Mutating a nanobody against an Epibacterium ulvae monooxygenase

An aspartate on a helix of the target, the antibiotic biosynthesis monooxygenase of Epibacterium ulvae, faced both an attracting lysine and a like-charged glutamate on the starting nanobody. All structures and binding outcomes here were computed, and none was measured.

Target sequence: MVKEAAIISLFPVEEFFGELLTLIESMLDKTRTFEGCEQACLMRSDDPAEVVIFTLWSSAEAYQTYVDWRIESGGLLTVQGMIEQDIKIKSYQVVA

Starting nanobody, numbered sequentially rather than by an antibody scheme: QVQLVESGGGLVRTGGSLRLSCAASGSNVIMNLAKWYRQAPGLQREWIATIQLDGSTRYASSVEGRFTGSRENEETVYLYLNNLEPEDTAVYYCEVFVLERLQSYWGQGTQVTVSS

Predicted starting complex, target first:
């Protein structure tokens, strides 16, 4: 069974960095309940500011189902107001 | 507001190949994630491939090795269907996530029929 990993980078406006972390943390509570979600990590870097989300999925199919749900849910609109660059999103096959 | 047009479907023999395309109408659309789905009669829609912004691809296990996705540019992607089997018969759809809009859009689909 081939697992899938996804990396999402958010580039917060400095003023909203803390609020963004709180919002993402609450969104990840739901993410962790999704079928096939094995791990979700919320990470940060400073100077320059970046919020990084790592998620691990039992399959690419599980990840893709979740992505469609997250987009349809509308929650990303709130994130848009707290960031200064477009979201970066990419997924990967796990080989080891 | 964003319209997607799939094309390239048709009737093909077992073992044949087709190239499907998905193009956005209305300039200034960036396909951040372009996905291909298919739906056979009486079955649920099945995710089969994702072409990411940098052109990298991810595939469902059911099609890996036979189907290849590629990105021509920010507004157009392809799906190459090789070594087709009758069970690949379905309507193929593209779904595109447009980050500027934070929204996904669906095409109307293109029929692929694989004969014995």

That aspartate, Asp68, lay in the helical part of the site, while target Glu4 and Ile89 through Gln93 lay in strands. Each trial was compared with the reference, the best design up to that point.

In terms of predicted binding, Arg58Leu in CDR2 with Ser104Trp in CDR3 was a large step backward. Arg58 had formed a salt bridge with target Glu4 and rested against Tyr92 and Gln93, while Ser104 only grazed target Ile71. The variant could not be placed reliably, perhaps because leucine cannot pair with an acid.

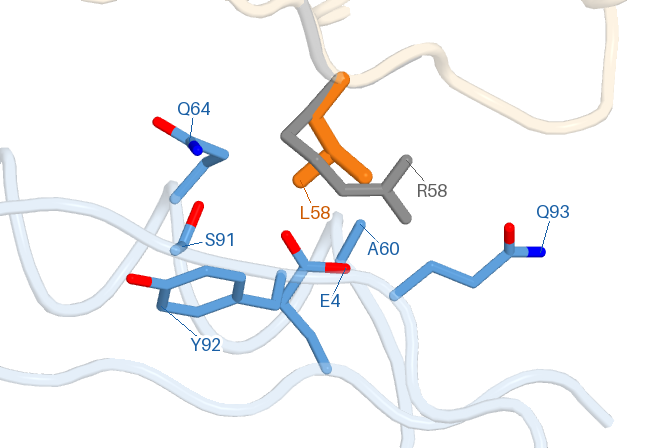
Arg58Leu is overlaid on the earlier pose near target Glu4, Tyr92 and Gln93, with the old side chain gray, the new one orange and the target's residues blue. In every panel, a dashed line is a polar contact in that particular model; some don't hold up in repeat predictions, and the text doesn't count them.

Gln52His in CDR2 was likely a wash. Like glutamine, histidine touched target Lys90 and hydrogen-bonded to the Ser91 backbone. Packing around Ser91 increased, but binder Ser61 lost its backbone hydrogen bond to target Glu61. Gln52 stayed.

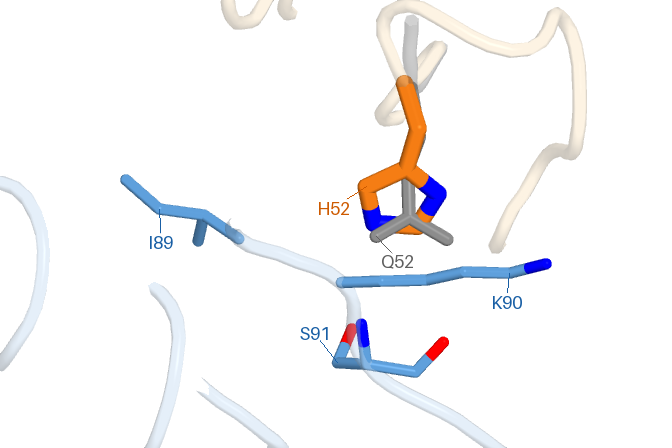
Gln52His is shown beside target Ile89, Lys90 and Ser91.

Probably, Leu33Phe in CDR1 with Asp54Trp in CDR2 left the nanobody binding far less tightly. Leu33 had touched target Ile89, and Asp54 had formed a salt bridge with target Lys90. No dependable complex emerged, and either added bulk or lost charge could have been responsible.

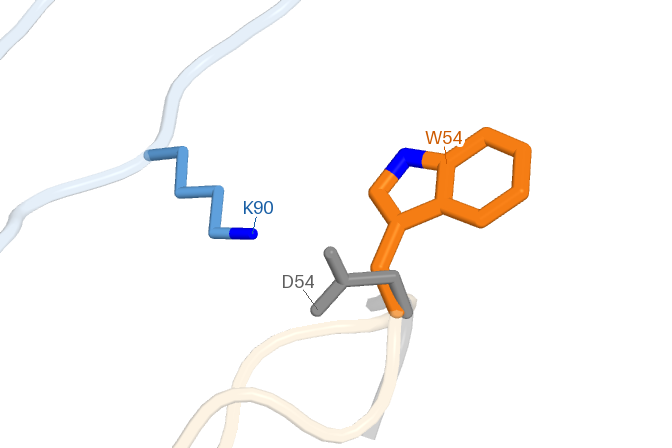
Asp54Trp is overlaid on the earlier pose beside target Lys90.

With Gln52Leu, binding was likely to be much poorer, and the binder's placement became uncertain. Leucine's side chain cannot make the hydrogen bond to the target Ser91 backbone that glutamine and histidine both supplied, suggesting that this bond mattered.

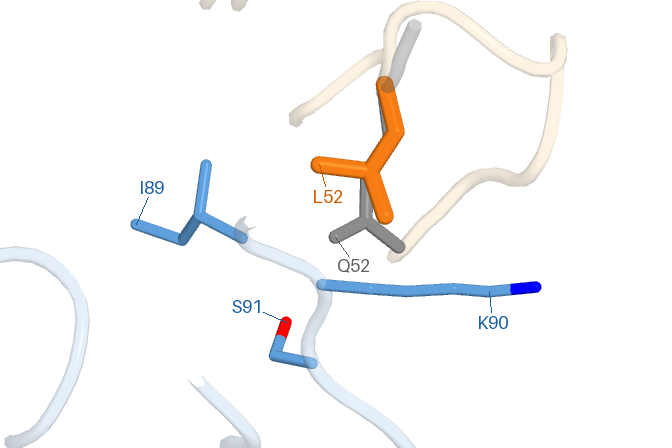
Gln52Leu is overlaid on the earlier pose near target Lys90 and Ser91.

Asp54Gln was paired with Leu102His in CDR3, and the predicted outcome was a steep decline, with no trustworthy structure. Glutamine removed the charge facing target Lys90, and histidine put a polar ring where leucine had met target Leu76, Leu77 and Gln80. Either could have hurt.

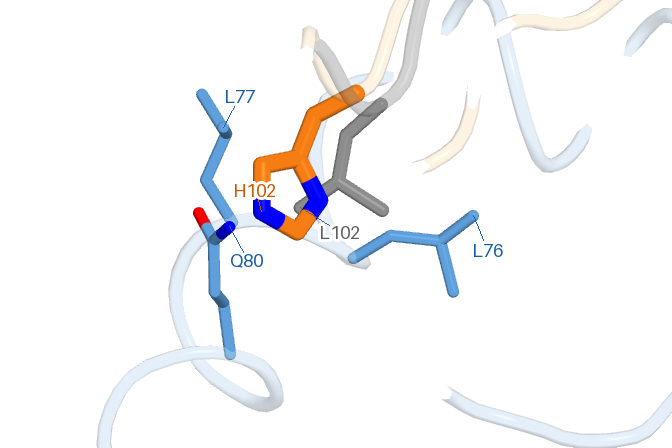
Leu102His is overlaid on the earlier pose near target Leu76, Leu77 and Gln80.

For modelled binding, Phe97Met with Ser104Asn, both in CDR3, was an improvement over the reference. Methionine kept phenylalanine's contact with target Ile71 and exchanged Leu76 for Val67. Asparagine reached farther than serine, lying against target Ile71 and Glu72 and hydrogen-bonding to the latter. Binder Lys35 also gained a hydrogen bond to the target Gln64 backbone. Neither mutation could be credited alone, and both entered the reference.

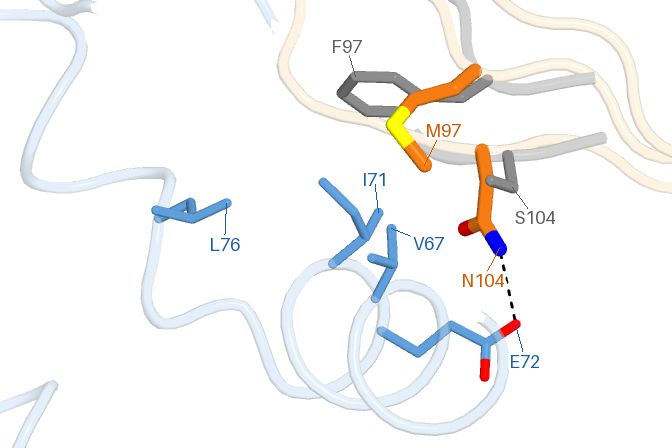
Phe97Met and Ser104Asn are shown with target Val67, Ile71, Glu72 and Leu76.

Leu102Phe was likely neither a gain nor a loss. The ring kept leucine's contacts with target Leu76, Gln80 and Ile87 and added Leu77, so this largely nonpolar patch seemed to accept either hydrophobic side chain. Leu102 was retained.

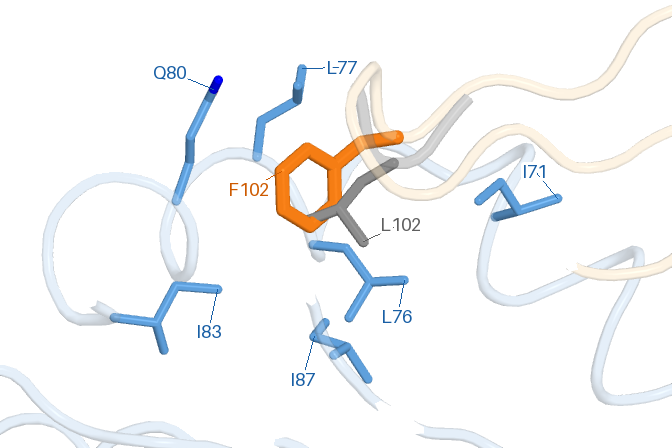
Leu102Phe is shown among target Leu76, Leu77, Gln80 and Ile87.

Met97Ile probably left the nanobody binding more tightly, and it joined the reference. Isoleucine kept target Ile71 but gave up Val67. Elsewhere, binder Arg58 regained target Tyr92, and binder Leu102 lost target Ile87. These contacts did not explain the gain, though a stiffer, branched side chain may lose less freedom on binding.

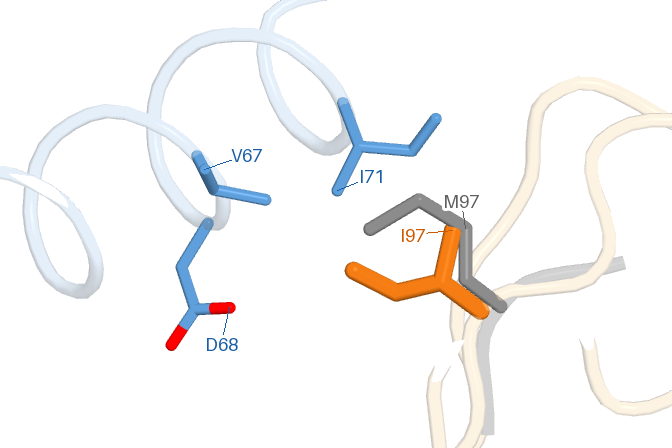
Met97Ile is shown beside target Val67, Asp68 and Ile71.

With Ile97Phe and Leu102Asn, binding was expected to be far poorer, and no reliable arrangement was found. The first mutation restored the original ring near target Ile71, and the second offered an amide to target Leu76 and Leu77. Since Phe97 had been accommodated at the start, suspicion fell mainly on Asn102.

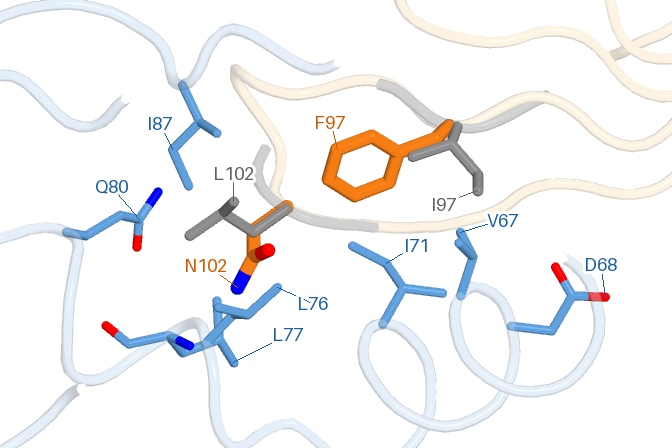
Leu102Asn and Ile97Phe are overlaid on the earlier pose near target Ile71, Leu76 and Leu77.

The binder received Leu102Lys and Asn104Lys, and computed binding declined. Lys102 still touched target Leu76 and Leu77 but lost Gln80, while Lys104 replaced the hydrogen bond to target Glu72 with a salt bridge. A charge beside the leucines may have cost more than the new pairing returned.

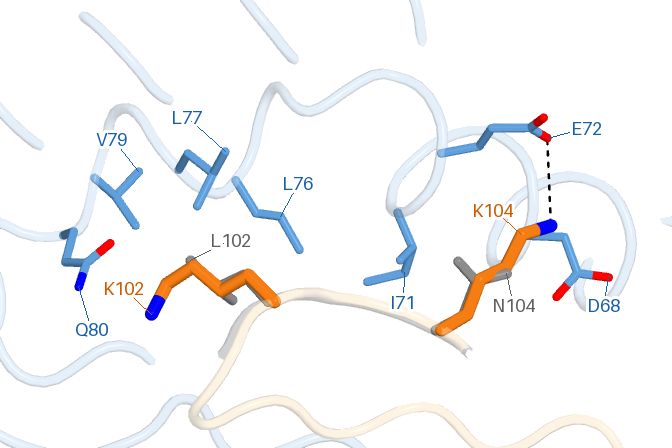
Leu102Lys and Asn104Lys are shown with target Ile71, Glu72, Leu76, Leu77 and Gln80.

In predicted binding, Asp54Asn was a long step back from the reference, leaving the complex unresolved. Asparagine has nearly the shape of aspartate but no charge, which pointed to the salt bridge with target Lys90 as the important loss.

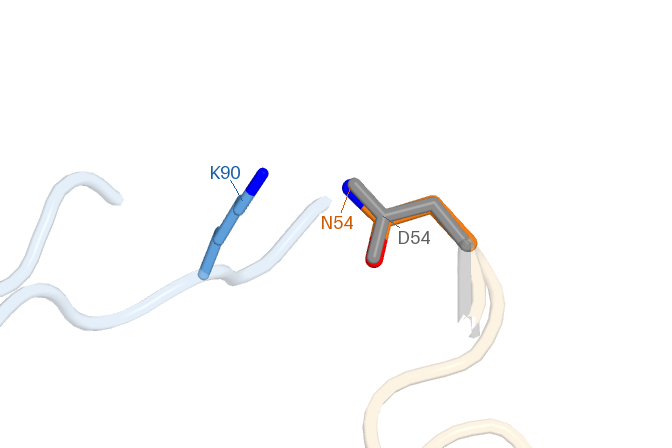
Asp54Asn is overlaid on the earlier pose beside target Lys90.

Arg58Gly with Arg101Leu in CDR3 was likely a setback. Glycine gave up arginine's contacts with target Glu4, Tyr92 and Gln93. Arg101 had only brushed target Leu77 and Gln80, and leucine found no lasting partner, so the loss at position 58 seemed the likelier cause.

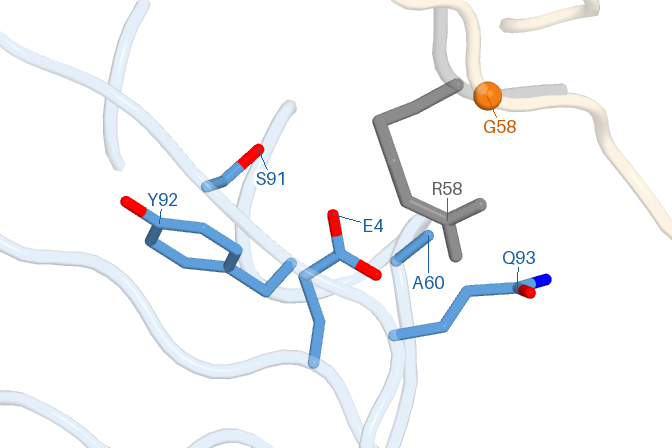
Arg58Gly is shown near target Glu4, Tyr92 and Gln93.

Together, Leu33Phe and Leu102Phe probably loosened binding. Phe33 still met target Ile89 and Phe102 added target Ile87, but binder Leu99 lost Ile87 and binder Arg58 lost target Tyr92. Leu102Phe had been neutral in an earlier reference, which hinted that bulk at position 33 was the problem.

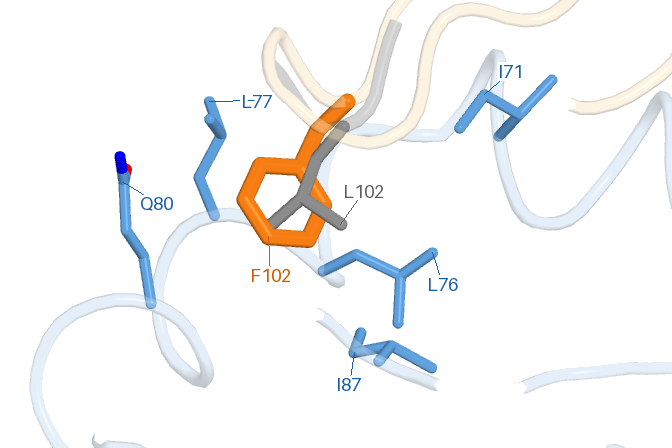
Leu102Phe is shown with target Leu76, Leu77, Gln80 and Ile87.

With Ser56Thr and Arg58Lys in CDR2, binding was likely to be much poorer. Threonine, like serine, hardly reached target Lys90. Lys58 touched target Tyr92 and hydrogen-bonded to the Ser91 backbone, but lost Gln93 and the Glu4 salt bridge. Positive charge alone apparently could not replace arginine's reach and flat guanidinium group.

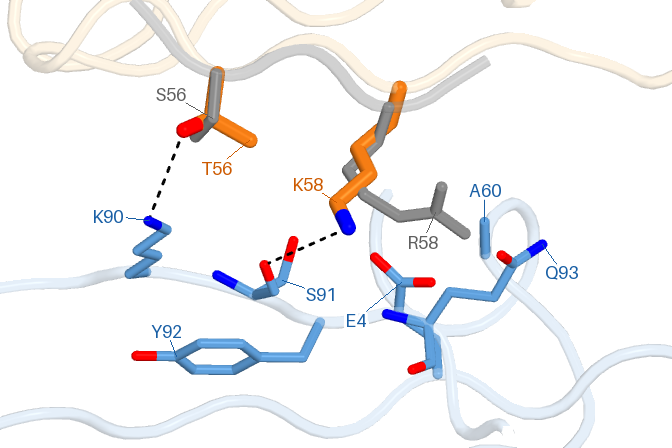
Arg58Lys and Ser56Thr are shown with target Glu4, Lys90, Ser91 and Tyr92.

Lys35Tyr in CDR1 was combined with Asn104Gly, and predicted binding fell sharply, with no credible placement. Lys35 had formed a salt bridge with target Asp68 and hydrogen bonds with Gln64, while Asn104 had engaged target Ile71 and Glu72. Both mutations removed partners of the same helix, and their effects could not be separated.

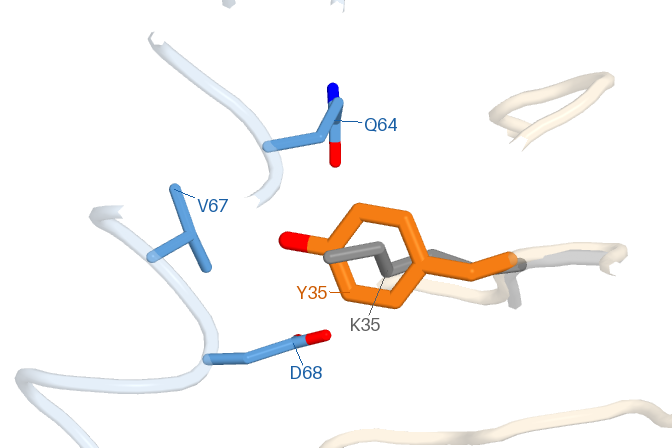
Lys35Tyr is overlaid on the earlier pose near target Gln64, Val67 and Asp68.

For computed binding, Glu95Asp in CDR3 was a step backward. The shorter acid escaped the like charge of target Glu72 while staying near Asp68, and the framework gained contacts with target Glu61 and Asp68. However, binder Asn104 lost its hydrogen bond to Glu72, and binder Lys35 lost its packing and backbone hydrogen bond with target Gln64. Those losses may have outweighed any relief.

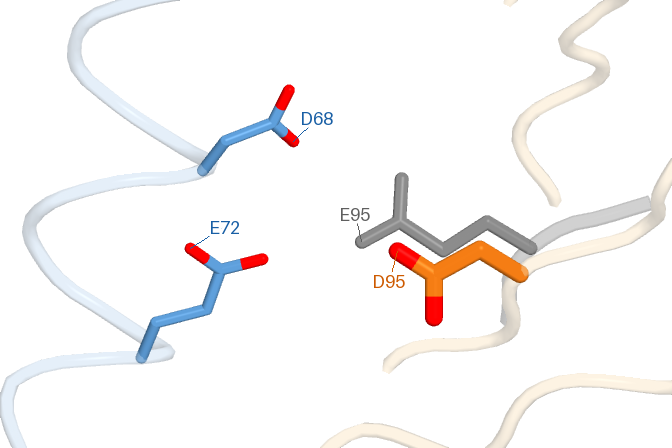
Glu95Asp is shown beside target Asp68 and Glu72.

The best design carried Phe97Ile and Ser104Asn. It was predicted to bind far better than the start, with a confidently modelled interface.

Final sequence: QVQLVESGGGLVRTGGSLRLSCAASGSNVIMNLAKWYRQAPGLQREWIATIQLDGSTRYASSVEGRFTGSRENEETVYLYLNNLEPEDTAVYYCEVIVLERLQNYWGQGTQVTVSS

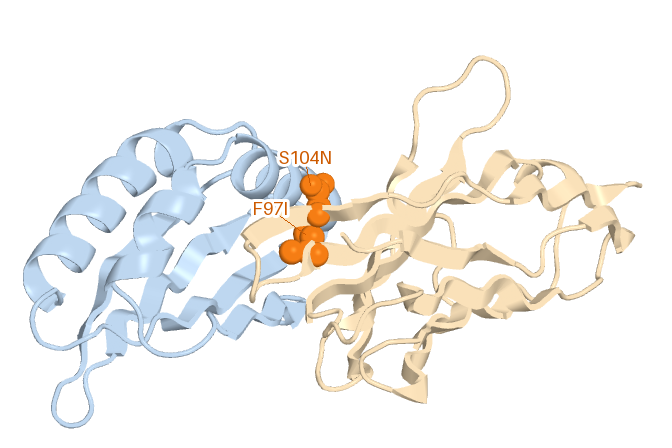
The final complex is shown with the target pale blue, the binder pale orange and the Phe97Ile and Ser104Asn side chains as orange spheres.

Along the target's strands, the predictions favored a binder with Arg58 facing Glu4, a negative charge at position 54 facing Lys90, a hydrogen-bonding side chain at 52 for the Ser91 backbone, and leucine at 33 against Ile89. Along the helices, they favored binder Lys35 for Gln64 and Asp68, a compact, branched Ile97 on Ile71, Asn104 for Glu72, and leucine or phenylalanine at 102 against Leu76 and Leu77. Single mutations argued against neutralizing binder Asp54, making position 52 nonpolar or shortening Glu95. Paired mutations argued, less directly, against replacing binder Arg58 or Lys35, enlarging Leu33, or putting a polar or charged side chain at 102.